# Minibinder design against a Roseicella copper chaperone

The binder covered a patch of a Roseicella copper chaperone centred on a helix rich in glycine and alanine. A pair of cysteines lay at the start of that helix, and arginines, neighbouring loops and the end of a second helix completed the surface. The starting design, a 94-residue minibinder, met it mainly through helices 3 and 4 and the loop between them.

Target sequence: MVRFKVGNMRCGGCARAVTAALRSVDPKAEVHVDLARREISVESWTSDDRLSHALRNAGFEGQRLAA

Starting design: PSVAERIVRFLQRLLPGASERLIREEVRRLERRRRAYRELYARDPEYAFYAFAHEIHQAAVRAAGRELSDEEVARFDRWWEGFTEGDFLEFINQ

Here is the predicted structure of the unmutated complex.
């Protein structure tokens, strides 16, 4: 499990876009969103770097948080 | 009214202090990306739809020149709930 701070994820549509972007890389990813904190938790076999890259490619500012 | 004009009117209501010129410029920027959204929709309809939501939100931020308040975000989310996939398809196929 990896956590990201996503500073420009402010709206419900933004959160759904983030979820869809991560699932395009790993269709089995489990994504949990906390909009109030602008944070996500991702359970995936995909590497942290690849998940971070997917967020950036989708236009989101993902900063990895400590576990 | 066109979907583009509906977006303009919504952004004006959301941001009463923002310049109408800037709001219309942001919507024209969305219009210029129609082909890109059509291509994205062909590959991943769900992502394309919500990526559009995010881009409208970012357009509001740029027109306001600041982050949106929590109240403004809540109003955006309520408006987006009424924005259908049919509205999206109408916009990108113009």
């Amino acid at each position: 499990m990896v956590r990201f701070k996503v500073g420009n994820m402010r709206c419900g549509g933004c959160a759904r876009a983030v979820t869809a972007a991560l699932r395009s890389v790993d269709p089995k990813a489990e994504v949990h969103v906390d909009l109030a904190r602008r944070e996500i938790s991702v359970e995936s076999w995909t590497s942290d770097d690849r998940l971070s890259h997917a967020l950036r490619n989708a236009g989101f500012e993902g900063q990895r948080l400590a576990a | 009214p066109s979907v583009a004009e509906r977006i303009v009117r919504f952004l004006q209501r959301l941001l009463p202090g923002a310049s109408e010129r800037l709001i219309r410029e942001e919507v024209r920027r969305l219009e210029r990306r129609r082909r890109a959204y059509r291509e994205l929709y062909a590959r991943d309809p769900e992502y394309a739809f919500y990526a559009f939501a995010h881009e409208i939100h970012q357009a509001a931020v740029r027109a306001a020149g600041r982050e949106l308040s929590d109240e403004e975000v809540a109003r955006f989310d309520r408006w987006w709930e009424g924005f259908t996939e049919g509205d999206f398809l109408e916009f990108i196929n113009q």

All structures and gains or losses in binding came from computation, and none was checked by experiment. Each candidate carried mutations in the binder and was compared with the incumbent, the best design up to that point.

## 1. Y50→P, A53→V and D70→W

With Y50→P and A53→V in helix 3 and D70→W in helix 4, predicted binding was far weaker, and the complex could not be modelled reliably. Y50 had rested on target G13, R16 and A17, A53 on target G13, and D70 had formed a salt bridge with target R10. Proline disrupts helices, valine could crowd a close approach and tryptophan lacks the charge, so any of them might have contributed.

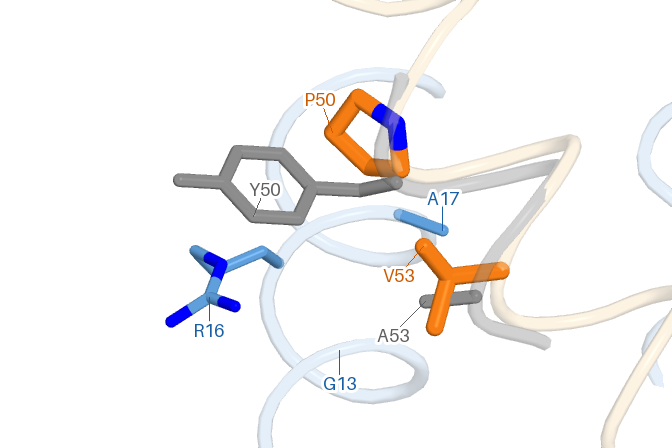
Y50→P and A53→V beside target G13, R16 and A17, with old side chains gray, new ones orange and target residues blue. These views use one predicted model apiece and draw its polar contacts as dashes; the discussion ignores those that don't recur across predictions.

## 2. Y47→W and L68→F

Combining Y47→W in helix 3 with L68→F in the following loop lowered predicted affinity. Y47 had covered target A17, A20, A21 and A58, while L68 had a backbone hydrogen bond with target R10. The larger rings may have fitted poorly, but no dependable model emerged to show it.

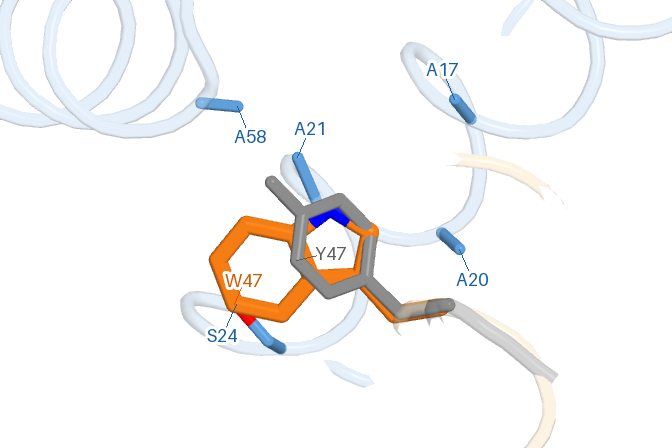
Y47→W with target A17, A20, A21, S24 and A58.

## 3. Y50→F

Y50→F left predicted affinity about the same, and the incumbent stayed. Phenylalanine kept the packing on target G13, R16 and A17 but lost the hydrogen bond to R16, which gained a salt bridge with binder E46. The hydroxyl appeared dispensable, perhaps because the glutamate compensated.

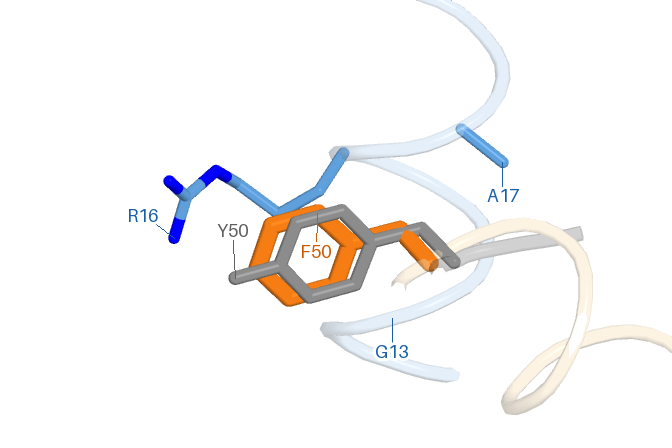
Y50→F with target G13, R16 and A17.

## 4. A51→V and D70→E

A51→V in helix 3, paired with D70→E, was expected to hurt binding. A51 had only grazed target A17, and D70 had paired with target R10. One mutation added branching and the other lengthened the acid, but the binder's placement became too uncertain to say which mattered.

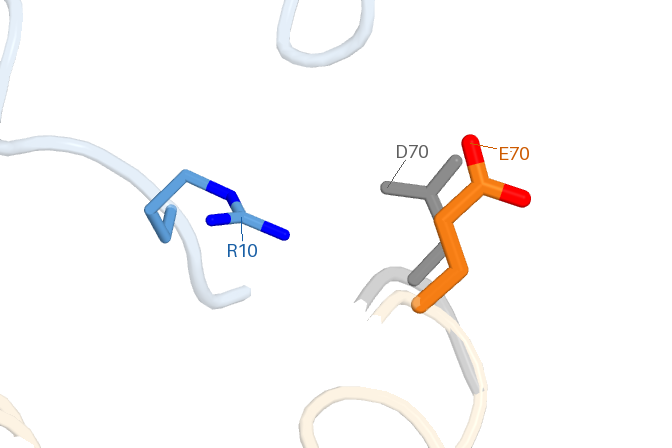
D70→E with target R10.

## 5. Y50→R

The Y50→R candidate was predicted to bind more weakly and yielded no trustworthy bound structure. Arginine removed the ring lying over target G13 and A17 and probably brought positive charge near target R16. Since phenylalanine had been tolerated, a flat, uncharged side chain seemed to suit this position.

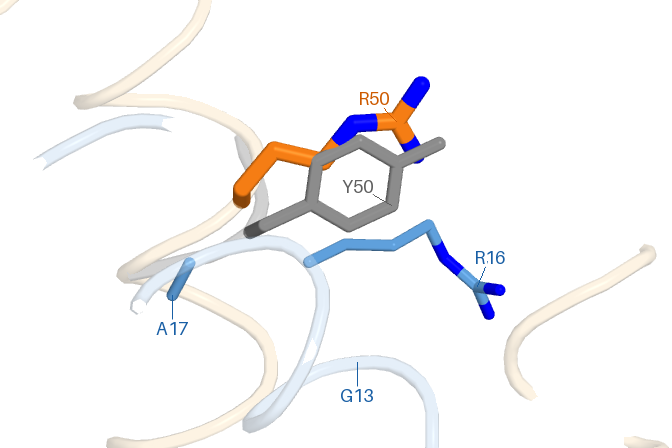
Y50→R with target G13, R16 and A17.

## 6. D44→N

D44→N, in the loop before helix 3, raised predicted affinity and gave a new incumbent. The aspartate had brushed target S24, and the asparagine brushed both A20 and S24, while binder V73 lost its packing on target C11. Removing a charge beside this uncharged patch may have helped, though such faint contacts did not explain the gain.

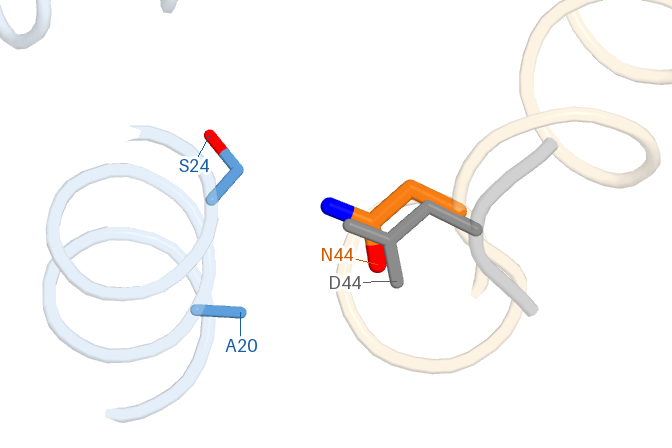
D44→N with target A20 and S24.

## 7. E46→Y and V73→E

Predicted affinity was much lower with E46→Y in helix 3 and V73→E in helix 4. E46 had touched target A20 and V73 target R10, and no credible complex was obtained afterwards. An acid near an arginine might look attractive, but V73 lay in a region of close packing where a charge could be costly. The effects could not be separated.

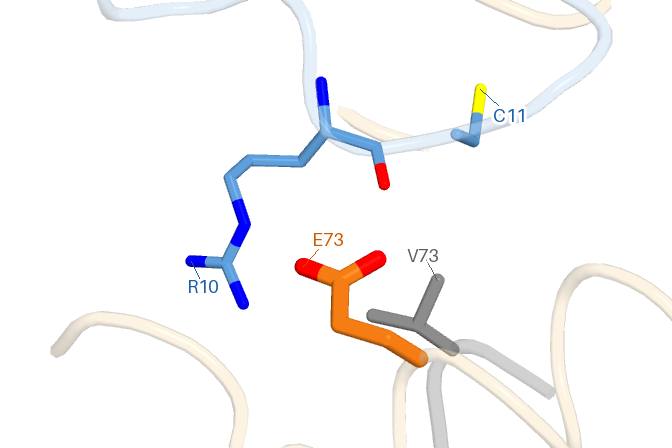
V73→E with target R10 and C11.

## 8. H57→D

H57→D in helix 3 was inferior by the score. Histidine had packed against target R10 and C11, whereas aspartate lay against C11 and C14 and formed no salt bridge with R10. The likely cost was a charge placed beside the cysteines without a partner.

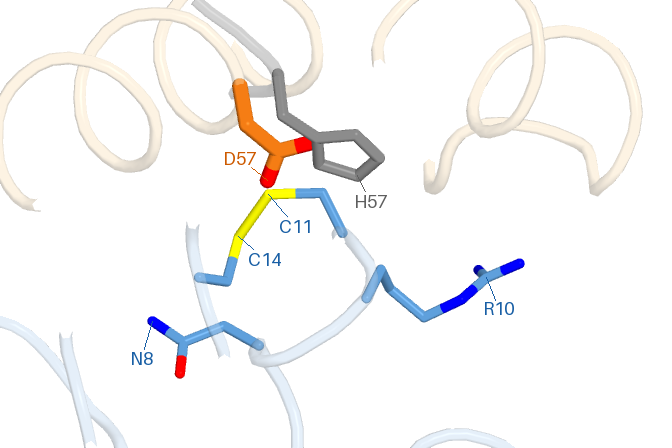
H57→D with target N8, R10, C11 and C14.

## 9. A51→K and Q58→E

Together, A51→K and Q58→E in helix 3 made predicted binding stronger, and both were carried forward. Where alanine had scarcely reached target A17, lysine packed on target A58 and hydrogen-bonded to its backbone, while binder Y47 lost its own bond to that backbone. Binder E58, like the glutamine, only skimmed target N8. The lysine's reach offered a plausible explanation, although it was not tested alone.

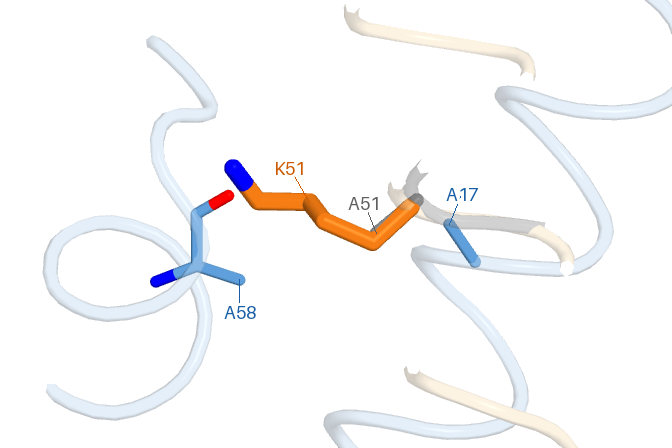
A51→K with target A17 and A58.

## 10. E67→K

Reversing a loop charge with E67→K weakened predicted binding. The glutamate had formed salt bridges with target R10 and R38, and the lysine instead put positive charge near R38. Attraction had apparently become repulsion.

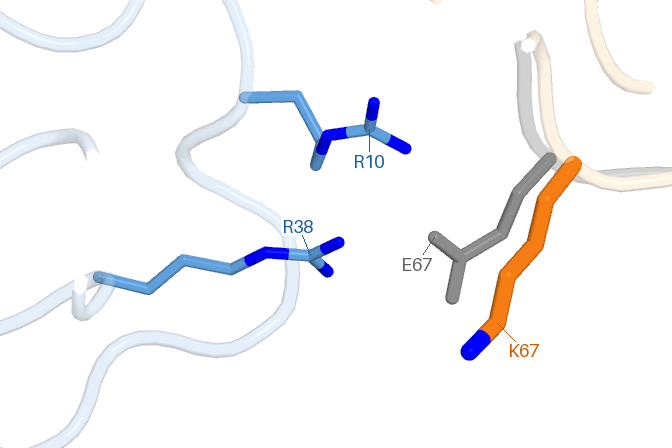
E67→K with target R10 and R38.

## 11. H54→V, E58→N and V73→Y

The candidate with H54→V, E58→N and V73→Y was predicted to bind far more weakly, and its position on the target was unresolved. H54 had nestled against target N8, C14 and F60, E58 had been peripheral, and V73 had contacted target R10 and C11. Valine may have left a gap at position 54, or tyrosine may have crowded position 73.

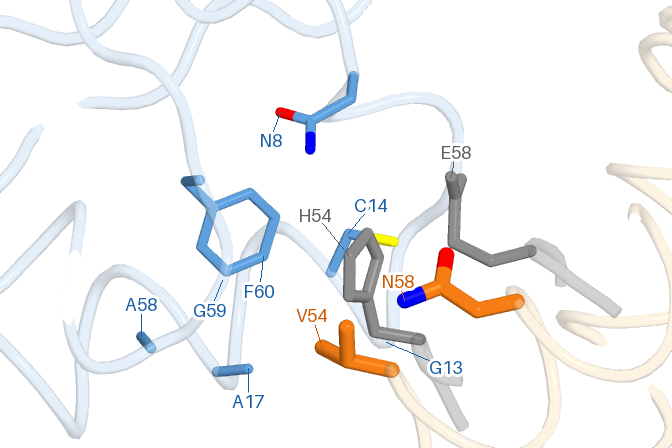
H54→V and E58→N with target N8, C14, F60 and neighbouring residues.

## 12. F76→M

F76→M in helix 4 was expected to hurt binding greatly. Phenylalanine had packed on target C11, while methionine held no consistent contact with the target. Both are hydrophobic, so the ring's rigid shape probably mattered.

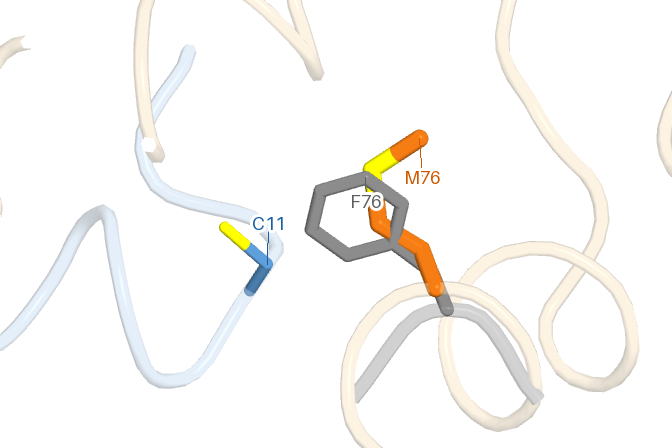
F76→M with target C11.

## 13. Y47→L

With Y47→L, predicted affinity was higher, and this candidate became the incumbent. Leucine retained the packing on target A17, A20 and A21 but gave up A58. Binder E46 gained contact with target A20, while binder K51 lost its hydrogen bond to target A58 and binder H57 its contact with target C14. Despite those losses, a compact aliphatic side chain seemed to fit the alanine patch better than a ring.

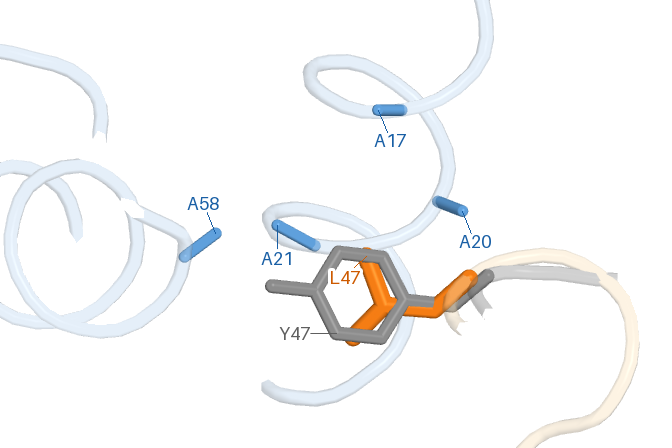
Y47→L with target A17, A20, A21 and A58.

## 14. R21→S, H57→V and L68→P

R21→S in helix 2, H57→V and L68→P gave a candidate predicted to bind more tightly, and all three passed into the incumbent. Binder position 21 had no stable target contact before or after. V57 kept the histidine's contacts with target R10 and C11, and P68 packed on R10 in place of the earlier backbone hydrogen bond.

Target R10 also gained a salt bridge with binder E58 and packing from V61, while losing its contacts with binder D70 and V73. Binder A53 no longer packed on target G13. The rearrangement around R10 may have driven the gain, but no single mutation could be credited.

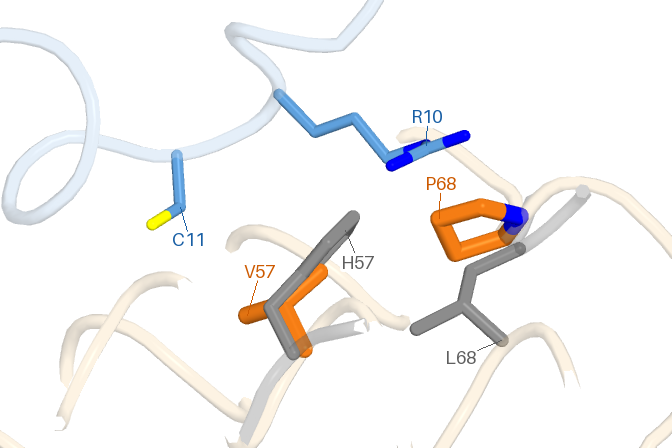
H57→V and L68→P with target R10 and C11.

## 15. Q12→A and P68→L

Q12→A in helix 1 with P68→L left predicted binding essentially unchanged, so neither was kept. Binder position 12 made no lasting contact in either form. Leucine lost the proline's packing on target R10, as did binder V57, while binder E67 gained some. Proline therefore did not appear essential.

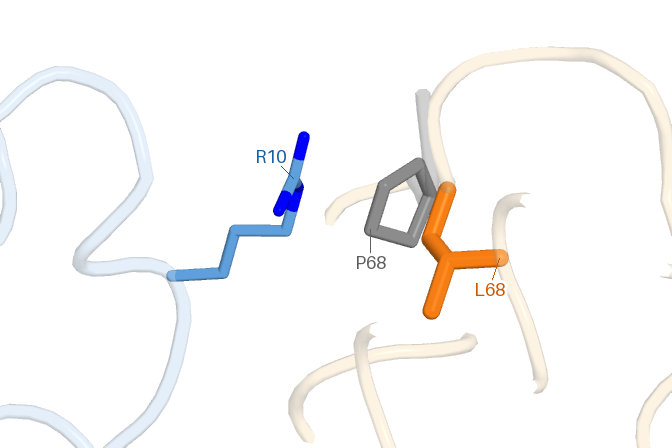
P68→L with target R10.

## 16. E46→L, K51→R and V73→F

The combination of E46→L, K51→R and V73→F was far inferior by the score. Leucine lost the glutamate's salt bridge with target R16 and its packing on A20. R51 kept the contact with target A58 and added a backbone hydrogen bond. F73 lay on target R10 rather than C11, and binder P68 lost contact with R10. The missing salt bridge and the bulkier ring were both plausible causes, and the added hydrogen bond evidently did not compensate.

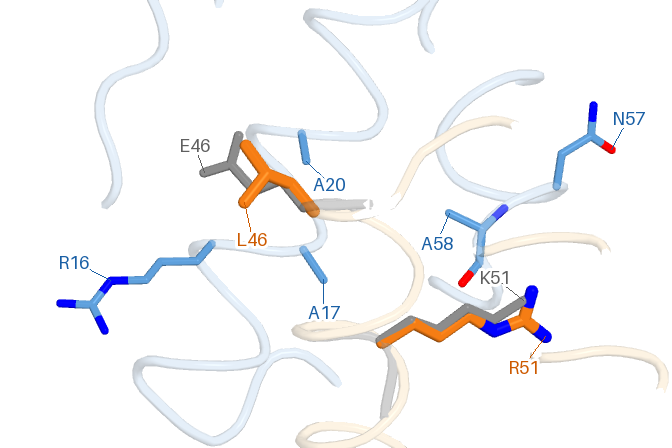
K51→R and E46→L with target R16, A17, A20, N57 and A58.

## 17. F76→M

F76→M, now made on the updated incumbent, again lowered predicted affinity, though less severely. Methionine once more failed to keep the ring's contact with target C11, and the salt bridge between binder E46 and target R16 also disappeared. The repeat supported a preference for phenylalanine here.

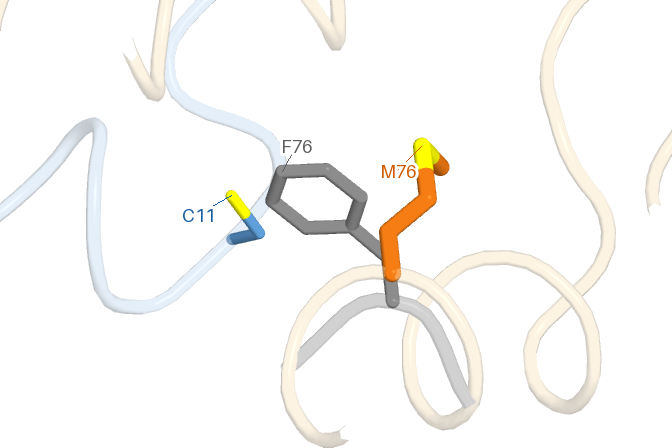
F76→M with target C11.

## 18. L47→R

Predicted binding was much weaker after L47→R. Of the leucine's contacts with target A17, A20 and A21, arginine kept only A20, and binder K51 came away from target A58. The alanines offered no partner for a charge, which probably explained the poor fit.

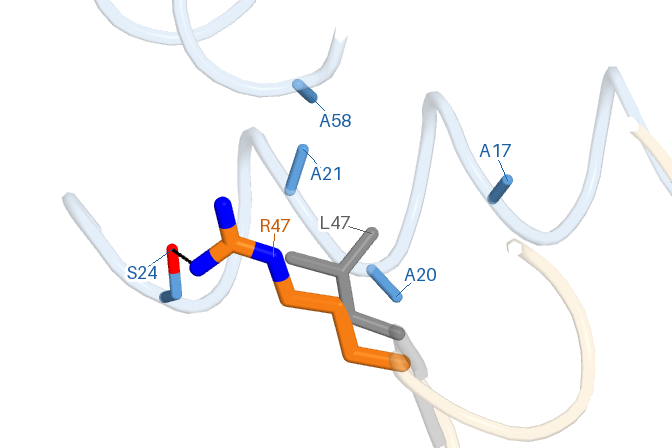
L47→R with target A17, A20, A21, S24 and A58.

## 19. V57→T and E67→R

V57→T with E67→R sharply reduced predicted affinity. Threonine kept the valine's contact with target C11 but lost R10. Arginine replaced the glutamate's salt bridges to target R10 and R38 with positive charge near both. Repulsion was consistent with the earlier E67→K result, although the more polar threonine may have added to the loss.

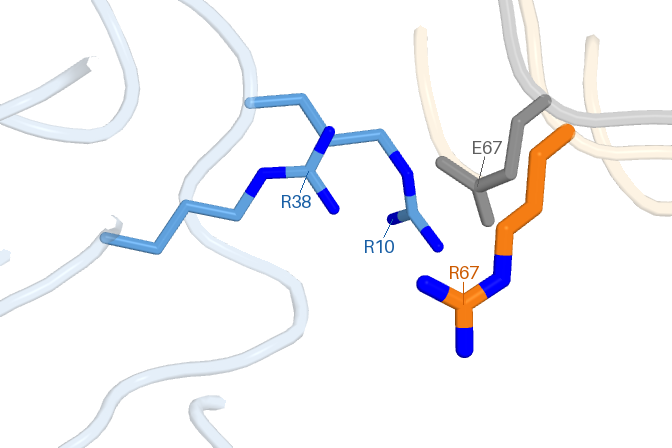
E67→R with target R10 and R38.

## What the predictions favored

The best design overall was candidate 14, carrying R21→S, D44→N, Y47→L, A51→K, H57→V, Q58→E and L68→P. Its predicted binding was far stronger than that of the starting design, and its interface was modelled with confidence.

Final design: PSVAERIVRFLQRLLPGASESLIREEVRRLERRRRAYRELYARNPELAFYKFAHEIVEAAVRAAGREPSDEEVARFDRWWEGFTEGDFLEFINQ

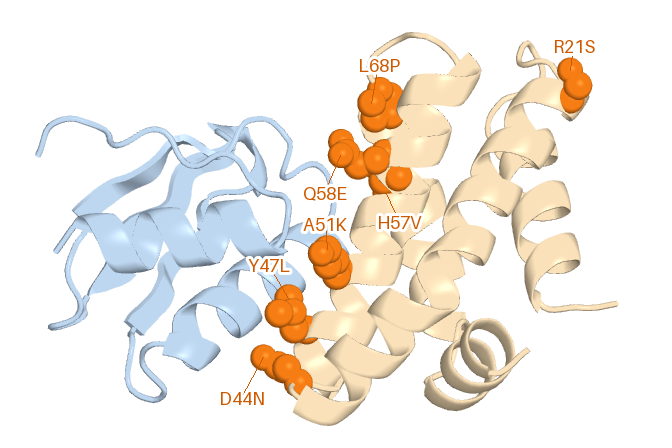
The whole final complex, with the target pale blue, the binder pale orange and side chains that differ from the start as orange spheres.

Along the target's glycine- and alanine-rich helix, the predictions favored uncharged packing: leucine at binder position 47 over target A17, A20 and A21, and tyrosine or phenylalanine at 50 over target G13, R16 and A17. At the edge, neutral asparagine was preferred to aspartate at binder position 44, and binder K51 reached target A58.

Around the cysteines, single mutations supported phenylalanine at binder position 76 against target C11. Binder V57 and V73 also packed on C11, H54 lay against target N8, C14 and F60, and D77 hydrogen-bonded to the backbone of target G12, although their individual contributions were not isolated.

The target's arginines were best met by acids, most clearly binder E67 between target R10 and R38. Binder E58 also paired with R10, which was flanked by binder V61 and P68, and binder E46 paired with target R16.

The predictions argued against positive charge at binder positions 47, 50 and 67, aspartate at 57 and methionine at 76. Bulky or charged replacements at 73 also fared badly, though only ever in combination with other mutations.